A protein surface made of helices poses an awkward chemical problem. Its oily side chains lie in long strips among charged and polar ones, so a partner has to match their shape without stranding a charge away from water. Here the surface belongs to BnaC08g15010D, a protein from rosids, and the partner is a 91-residue minibinder. None of these binders has been made or tested: the structures and outcomes are all computed.

The target sequence, possibly one domain of the protein: MTRVALLLFSSIFSVSDDLRRGSMERSKSFFKALHELKNLRPQLYSAADYCEKSYLHSEQKQMVLDNLKEYTVKALVNVVDHLGTVASKLTNLFDQQSSDVSTMELRASCVSQVNKTGIH

The starting binder: DDAVDAFLADVADDDDDDDDVEIFIKVKKKLEAPGDDDDGDDVLAEILKAIADFASGGDDDEERIRTAKALLRLLARFIGEREEKLEKKAQ

Modelled complex:
């Protein structure tokens, strides 16, 4: 009886430590992705400010226009991709927090870990 | 709306850009997601119009530059508004 209680108590603390560590890693991942998104802003403004100058000063004007088109499409894709990544990591933060709380409640209730990632 | 749909249909005919078309469709769906329907509604509408203007491929070189410049500035503005909202949601 007493030794079973100590094992359950130790197991609860071990799970709590793992959940805390996982939450920190997800938070770091989210803010890293957000930082990368923020870094796109000055690049976009710079490109917008200098596209006309590049055209006017170029001896190969058609090449500048073609490069500008390619850059703009890639910039759009890149922005959407980073926005999607940040939103996905934010959703993972919230979904995992709910799952972590449910896991802690079940372990405190006596051993069973019922919470499952049924996200499909 | 109709202009963006026409753009996506035109790009879908180009085999070399199939991945780009799929990405644009995903962008539209994610930007119109029900959970964030109030996020930057005015800026989103401006971006969708700017994409249509850019994609129409006007014959005038100065118009091509103007539409690209407008789209790039709108993307930077959109990023600023979205990053603030996303950061607040994480707190």
């Amino acid at each position: 009886m007493t030794r079973v209680a100590l094992l359950l108590f130790s197991s609860i603390f071990s799970v709590s430590d793992d959940l805390r560590r996982g939450s920190m890693e997800r938070s770091k991942s989210f803010f890293k992705a957000l930082h990368e998104l923020k870094n796109l802003r000055p690049q976009l403004y710079s490109a917008a400010d200098y596209c006309e100058k590049s055209y006017l000063h170029s001896e190969q004007k058609q090449m500048v226009l073609d490069n500008l088109k390619e850059y703009t499409v890639k910039a759009l894709v890149n922005v959407v991709d980073h926005l999607g990544t940040v939103a996905s990591k934010l959703t993972n933060l919230f979904d995992q927090q709910s799952s972590d709380v449910s896991t802690m409640e079940l372990r405190a209730s006596c051993v069973s870990q019922v919470n499952k990632t049924g996200i499909h | 709306d109709d202009a963006v749909d026409a753009f996506l249909a035109d790009v879908a005919d180009d085999d070399d850009d199939d991945d780009d078309v799929e990405i644009f469709i995903k962008v539209k769906k994610k930007l119109e997601a029900p959970g964030d329907d109030d996020d930057g509604d005015d800026v989103l509408a401006e971006i969708l119009k700017a994409i249509a203007d850019f994609a129409s491929g006007g014959d005038d070189d100065e118009e091509r530059i103007r539409t690209a410049k407008a789209l790039l500035r709108l993307l930077a503005r959109f990023i600023g508004e979205r990053e603030e909202k996303l950061e607040k949601k994480a707190q």

The binder lays its fourth helix along the site, from D61 beside target Y55 to A90 beside target F30. Its second and third helices add contacts around target V73 and L76. Each step makes replacements in the template, meaning the best design so far, and is judged against it.

How should the E87L variant rank against the template in binding?

Result: Above it, by prediction. Near the end of the fourth helix, the glutamate touches target L34 and forms a salt bridge with target K38. Leucine gives up the bridge, keeps the first contact and reaches target F31, suggesting that this oily patch suits a nonpolar partner. E87L joins the template.

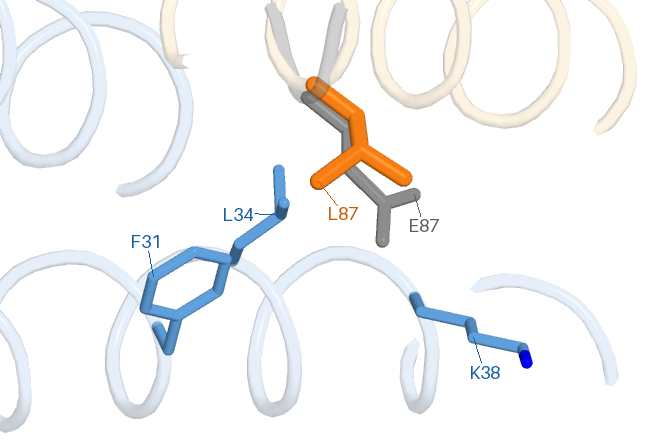
E87L, with the old side chain gray, the new one orange, and target F31, L34 and K38 blue. Throughout, dashed lines are the polar contacts of just the one model drawn; some don't hold up in repeat predictions, and the text doesn't count them.

What does L75I+R82G do to target engagement?

Result: Much weaker engagement is predicted. Binder L75 rests against target L76 and V79, and binder R82 against target L83, but the variant cannot be placed reliably. Isoleucine branches closer to the backbone, while glycine removes a side chain and tends to loosen helices. Either could be responsible.

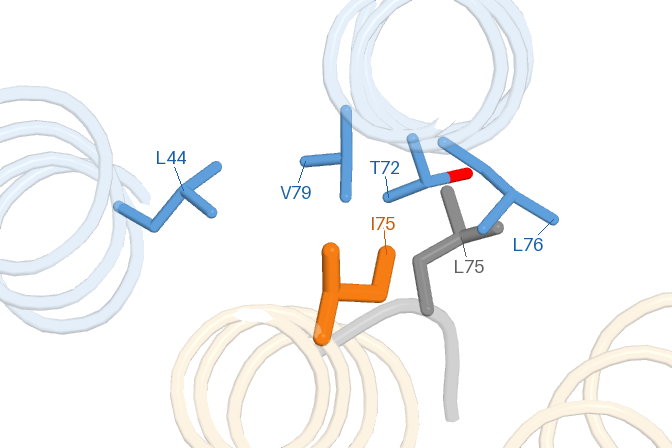
L75I among target L44, T72, L76 and V79.

What happens to binding in the K69N+E83Q variant?

Result: It is predicted to fall sharply. Binder K69 touches target A48 and pairs with target E52, while binder E83 lies against target L34 and K38. With neutral amides at both positions, no convincing complex emerges, so the effects of charge, reach and helix stability cannot be separated.

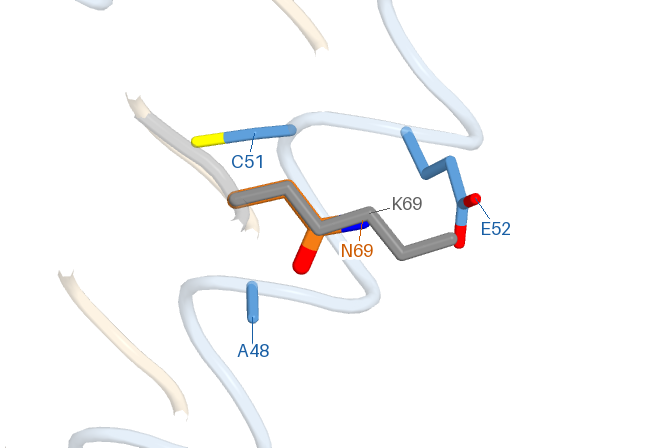
K69N beside target A48, C51 and E52.

How does P34V+L72N affect the thermodynamic favorability of binding?

Result: Computed favorability drops steeply. Binder P34, in the second helix, has no steady contact, but binder L72 nestles among target A47, A48, Y71 and T72. The variant has no dependable pose. A plausible cause is asparagine, whose short, polar side chain is a poor match for that largely nonpolar pocket.

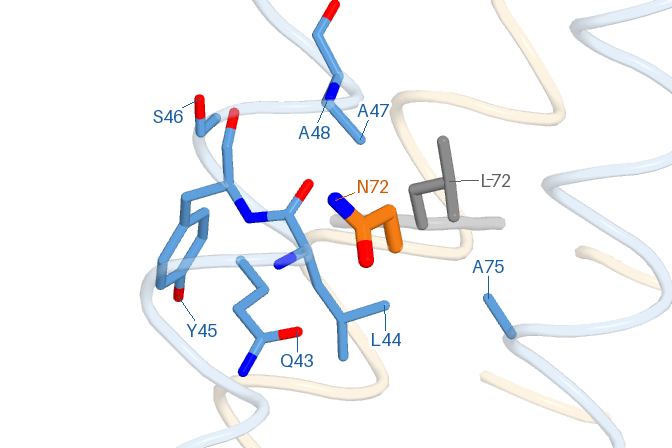
L72N laid onto the earlier pose, with target L44, Y45, A47, A48 and A75.

Is the effect of L72Q+E83W on affinity positive, negative or null?

Result: Strongly negative, in the prediction. The leucine pocket again receives an amide, and a bulky tryptophan replaces the glutamate beside target L34 and K38. The binder's placement is again uncertain. Suspicion grows around the loss of binder L72, though neither step isolates it.

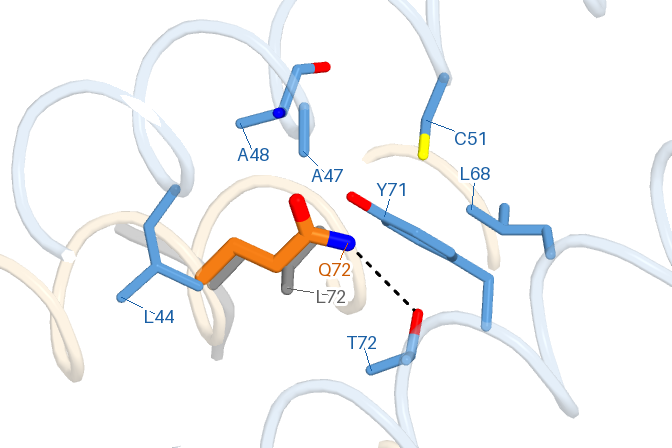
L72Q surrounded by target L44, A47, A48, Y71 and T72.

Where should F24M rank against the template?

Result: About level in predicted binding. Binder F24, in the second helix, touches target L76 in the starting design but has no steady contact in this template. Methionine finds none either, so there seems little to gain or lose. The phenylalanine stays.

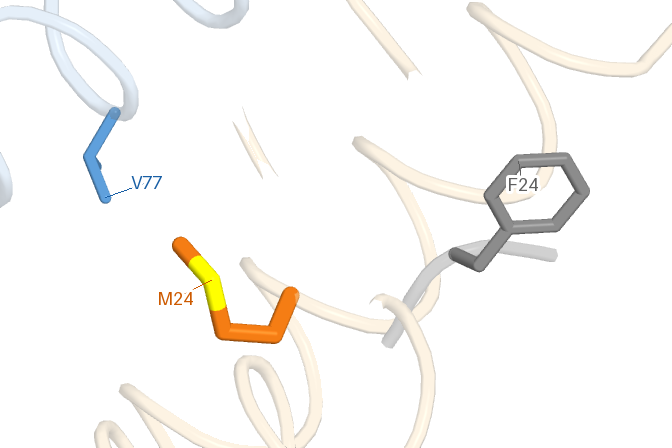
F24M near target V77, with the old binder laid onto the new pose.

What is the consequence of L86K for target engagement?

Result: Essentially no change is predicted. The leucine touches target L34 and V86. Lysine keeps the latter and trades the former for target F30 and L90. Its long hydrocarbon stem may stand in for leucine here, but the template keeps L86.

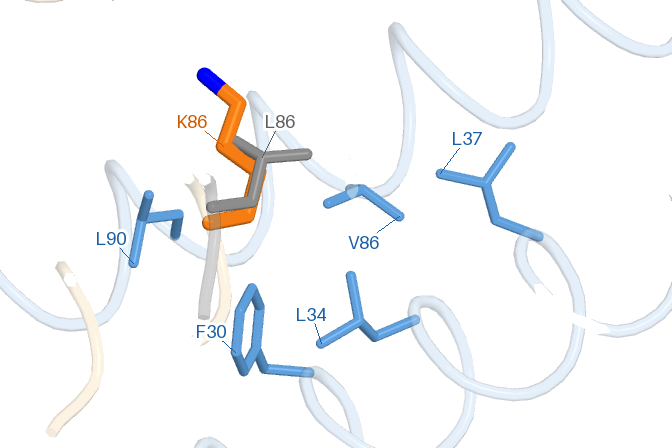
L86K with target F30, L34, L37, V86 and L90.

What becomes of binding with I79V+A90P?

Result: It is expected to go far down. Binder I79 reaches target L37, L40, R41 and V79, and binder A90 meets target F30. Valine shortens that reach, and proline can disrupt the end of the helix. Both are plausible costs, but there is no trustworthy pose to tell them apart.

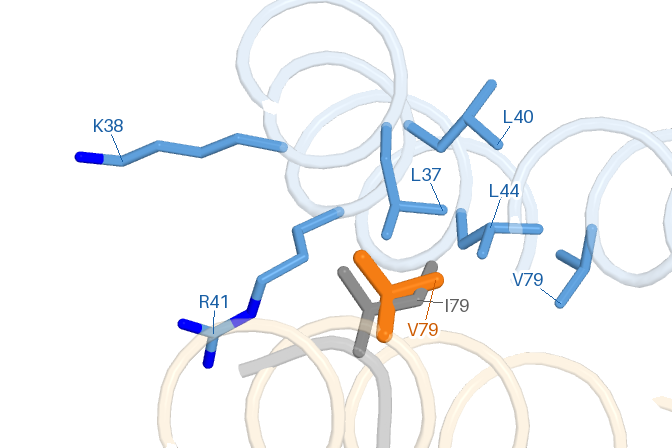
I79V among target L37, L40, R41 and V79.

How does the favorability of binding respond to L8I+L72M?

Result: It falls a long way in the calculation. Position 8, in the binder's first helix, has no steady contact before or after. Methionine at 72 keeps leucine's neighbors and adds target L44 and A75, yet binder D61 loses its hydrogen bonds to target Y55 and Q62, and binder F54 leaves target V73. The longer side chain may nudge the binder out of register, so touching more need not mean fitting better.

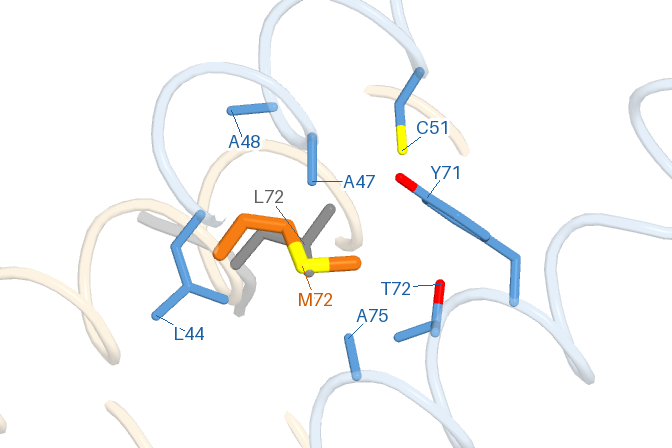
L72M with target L44, A47, A48, Y71, T72 and A75.

Does D14Q+A90R have a positive, negative or null effect on affinity?

Result: A large negative effect is predicted. Binder D14 sits in a loop with no lasting contact, whereas binder A90 lies against target F30. No reliable arrangement is found for the variant. A big, charged arginine beside that aromatic ring is the likelier culprit, though this is an inference.

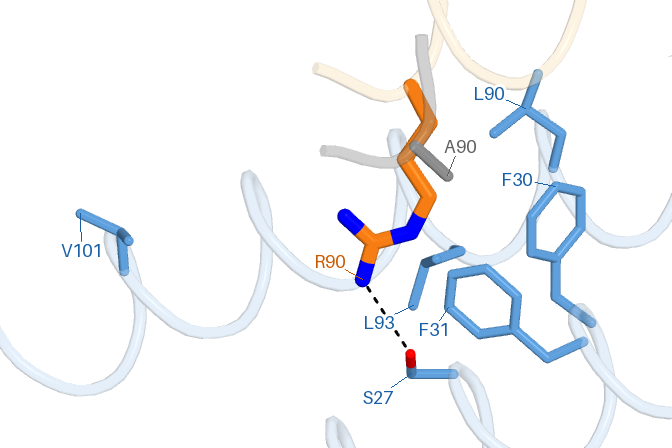
A90R near target S27, F30, F31 and L90.

How should P34L+E83V rank against the template?

Result: Above it in modelled binding. Where proline had no steady contact, binder L34 now meets target L83. Binder V83 keeps the glutamate's neighbors, target L34 and K38, and adds target L37. The second helix engages further too: binder D20 pairs with target K69, and binder I23 and F24 reach target V73 and L76, respectively, although binder L87 slips off target F31. Both replacements plausibly improve the nonpolar fit, and they enter the template together.

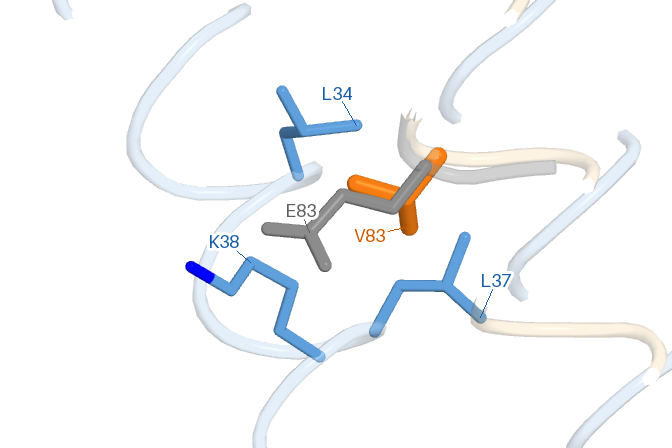
E83V beside target L34, L37 and K38.

What does L86K do to engagement in this template?

Result: Far weaker engagement is expected. Lysine again leaves target L34 and touches target V86 and L90, but this time it misses target F30, and binder I23 loses target V73. These small differences may not explain so large a drop. A replacement tolerated in one background can be costly in another.

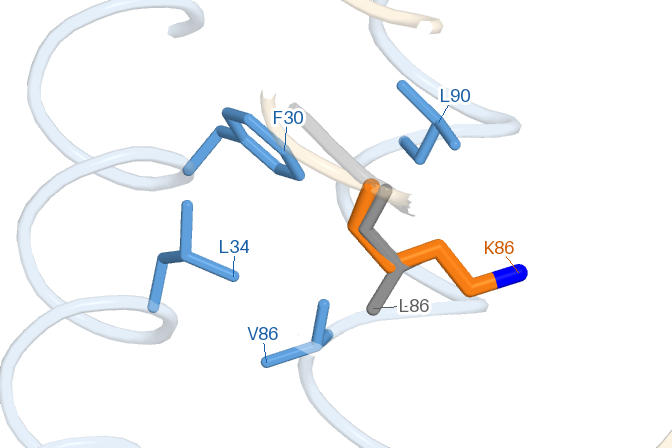
L86K with target F30, L34, V86 and L90.

What happens to binding with R64Q+I65V?

Result: Predicted binding goes down. Early in the fourth helix, glutamine keeps arginine's contact with target L65 but loses its salt bridge to target D66. Valine stays against target E52 and Y55 while exchanging target L65 for L68. The hydrogen bonds from binder D61 and the salt bridge from binder D20 also vanish, so a thinner polar network may be the cost.

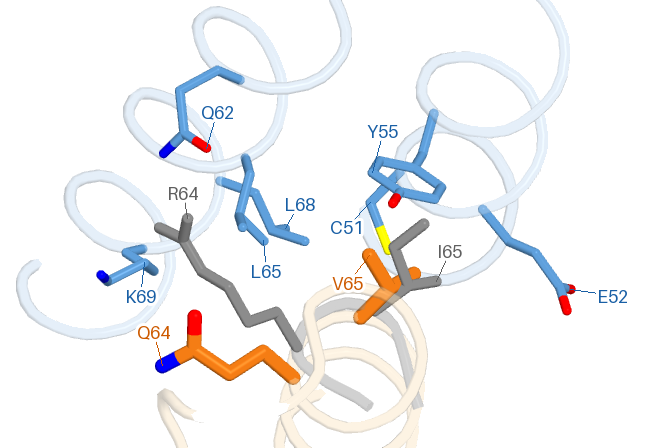
R64Q+I65V with target E52, Y55, Q62, L65 and L68.

How is the thermodynamic favorability of binding affected by R77Y+A90V?

Result: It goes up, as computed. Binder R77 only grazes target R41 and Y45, and tyrosine merely brushes the latter. Valine at 90 keeps alanine's contact with target F30 and adds target F31. Fuller coverage of these rings may explain the gain, which comes even as binder K69 loses its bridge to target E52. Both replacements are carried forward.

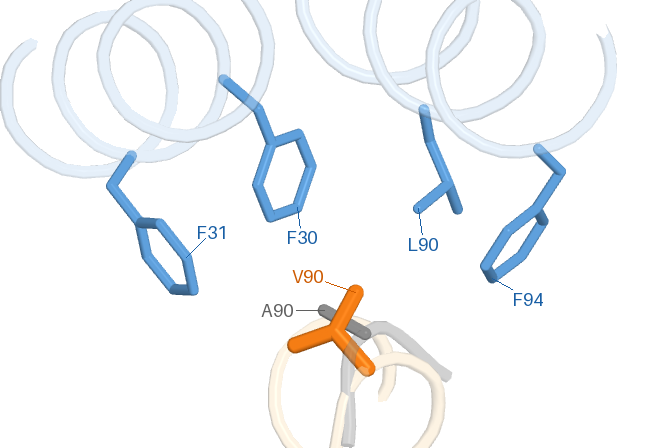
A90V near target F30, F31, L90 and F94.

Is V4A positive, negative or null for affinity?

Result: About null, by prediction. In the first helix, valine hardly reaches target D81, while alanine settles against it. A methyl group beside a carboxylate presumably offers little, and the template keeps V4.

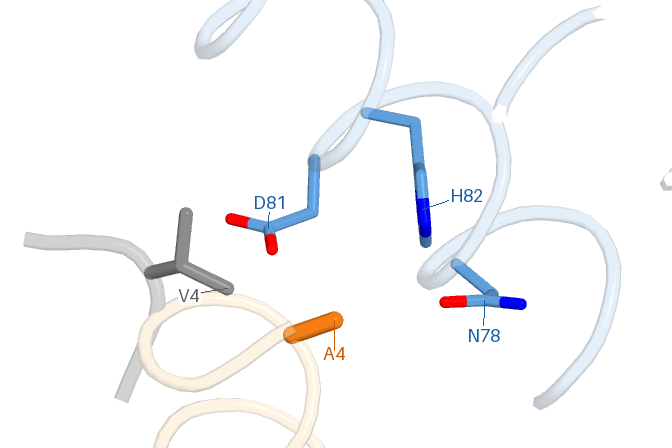
V4A near target N78, D81 and H82, with the old binder laid onto the new pose.

Where does F7I+I23P rank against the template?

Result: Below it in predicted binding. Binder F7 skims target V77 and binder I23 leans on target V73, but neither replacement holds a steady contact. Proline may also unsettle the second helix. The bridge from binder K69 to target E52 returns without rescuing the variant.

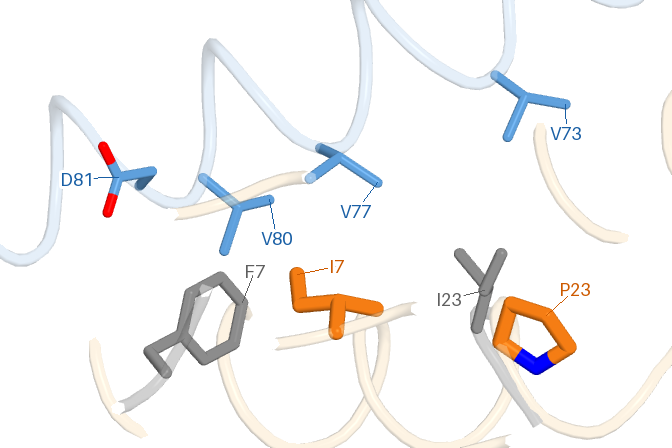
F7I+I23P with target V73, V77, V80 and D81.

What follows from A68I+V90A for target engagement?

Result: Weaker engagement is predicted. Alanine at 90 keeps target F30 but lets go of F31. Isoleucine at 68 retains target L68 and adds target K69, while binder R64 loses its bridge to target D66 and sits near that same positively charged lysine. Binder L71 also parts from target T72. Both crowding and lost aromatic coverage could contribute.

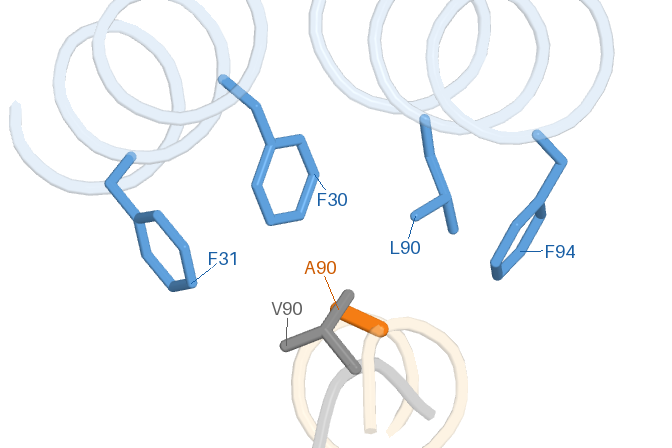
V90A near target F30, F31, L90 and F94.

What happens to binding in the D20L+F78Y variant?

Result: It is expected to stay put. Leucine at 20 trades a salt bridge with target K69 for contact with target V73, and tyrosine at 78 lies on target L83 just as phenylalanine does. Binder V4 and L8 pick up target N78 and K74, but gains and losses appear to balance. The template is unchanged.

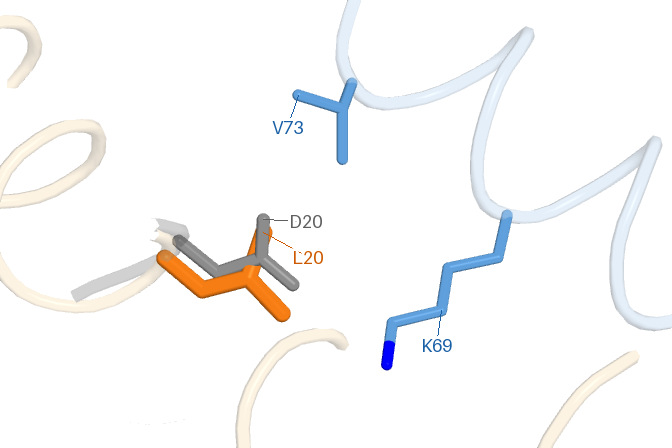
D20L beside target K69 and V73.

The best design overall carries P34L+R77Y+E83V+E87L+A90V. It is predicted to bind far better than the start, with a confidently modelled interface.

Its sequence: DDAVDAFLADVADDDDDDDDVEIFIKVKKKLEALGDDDDGDDVLAEILKAIADFASGGDDDEERIRTAKALLRLLAYFIGERVEKLLKKVQ

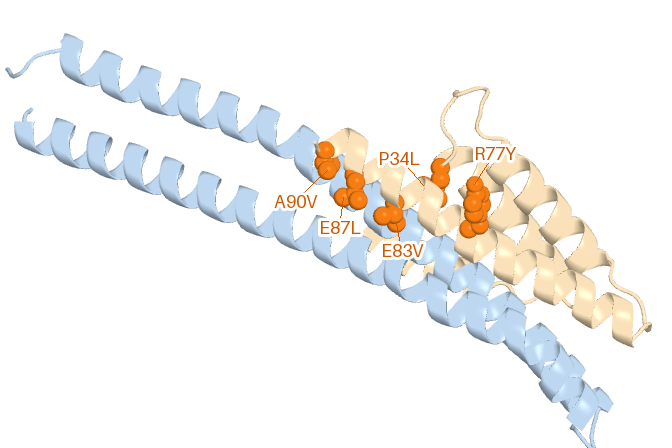
The final complex, with the target pale blue, the binder pale orange and the side chains that differ from the start as orange spheres.

The predictions favor a binder with a continuous nonpolar face along its fourth helix. In the middle, they favor keeping binder L72, L75 and I79, with a small alanine at 68. Every variant that replaces L72 fares far worse, though each carries another replacement too. Toward the helix end, they favor binder V83, L87 and V90 against target F30, F31, L34 and L37, with leucine retained at 86. From the second helix, binder I23 and L34 extend that face. Among the gains, only E87L is demonstrated on its own.

At the other end of the fourth helix, the predictions favor polar partners: binder D61 for target Y55 and Q62, and binder R64 for target D66. They caution against amides or methionine at binder position 72, positive charges at 86 and 90, and new prolines or glycines in the helices that meet the target.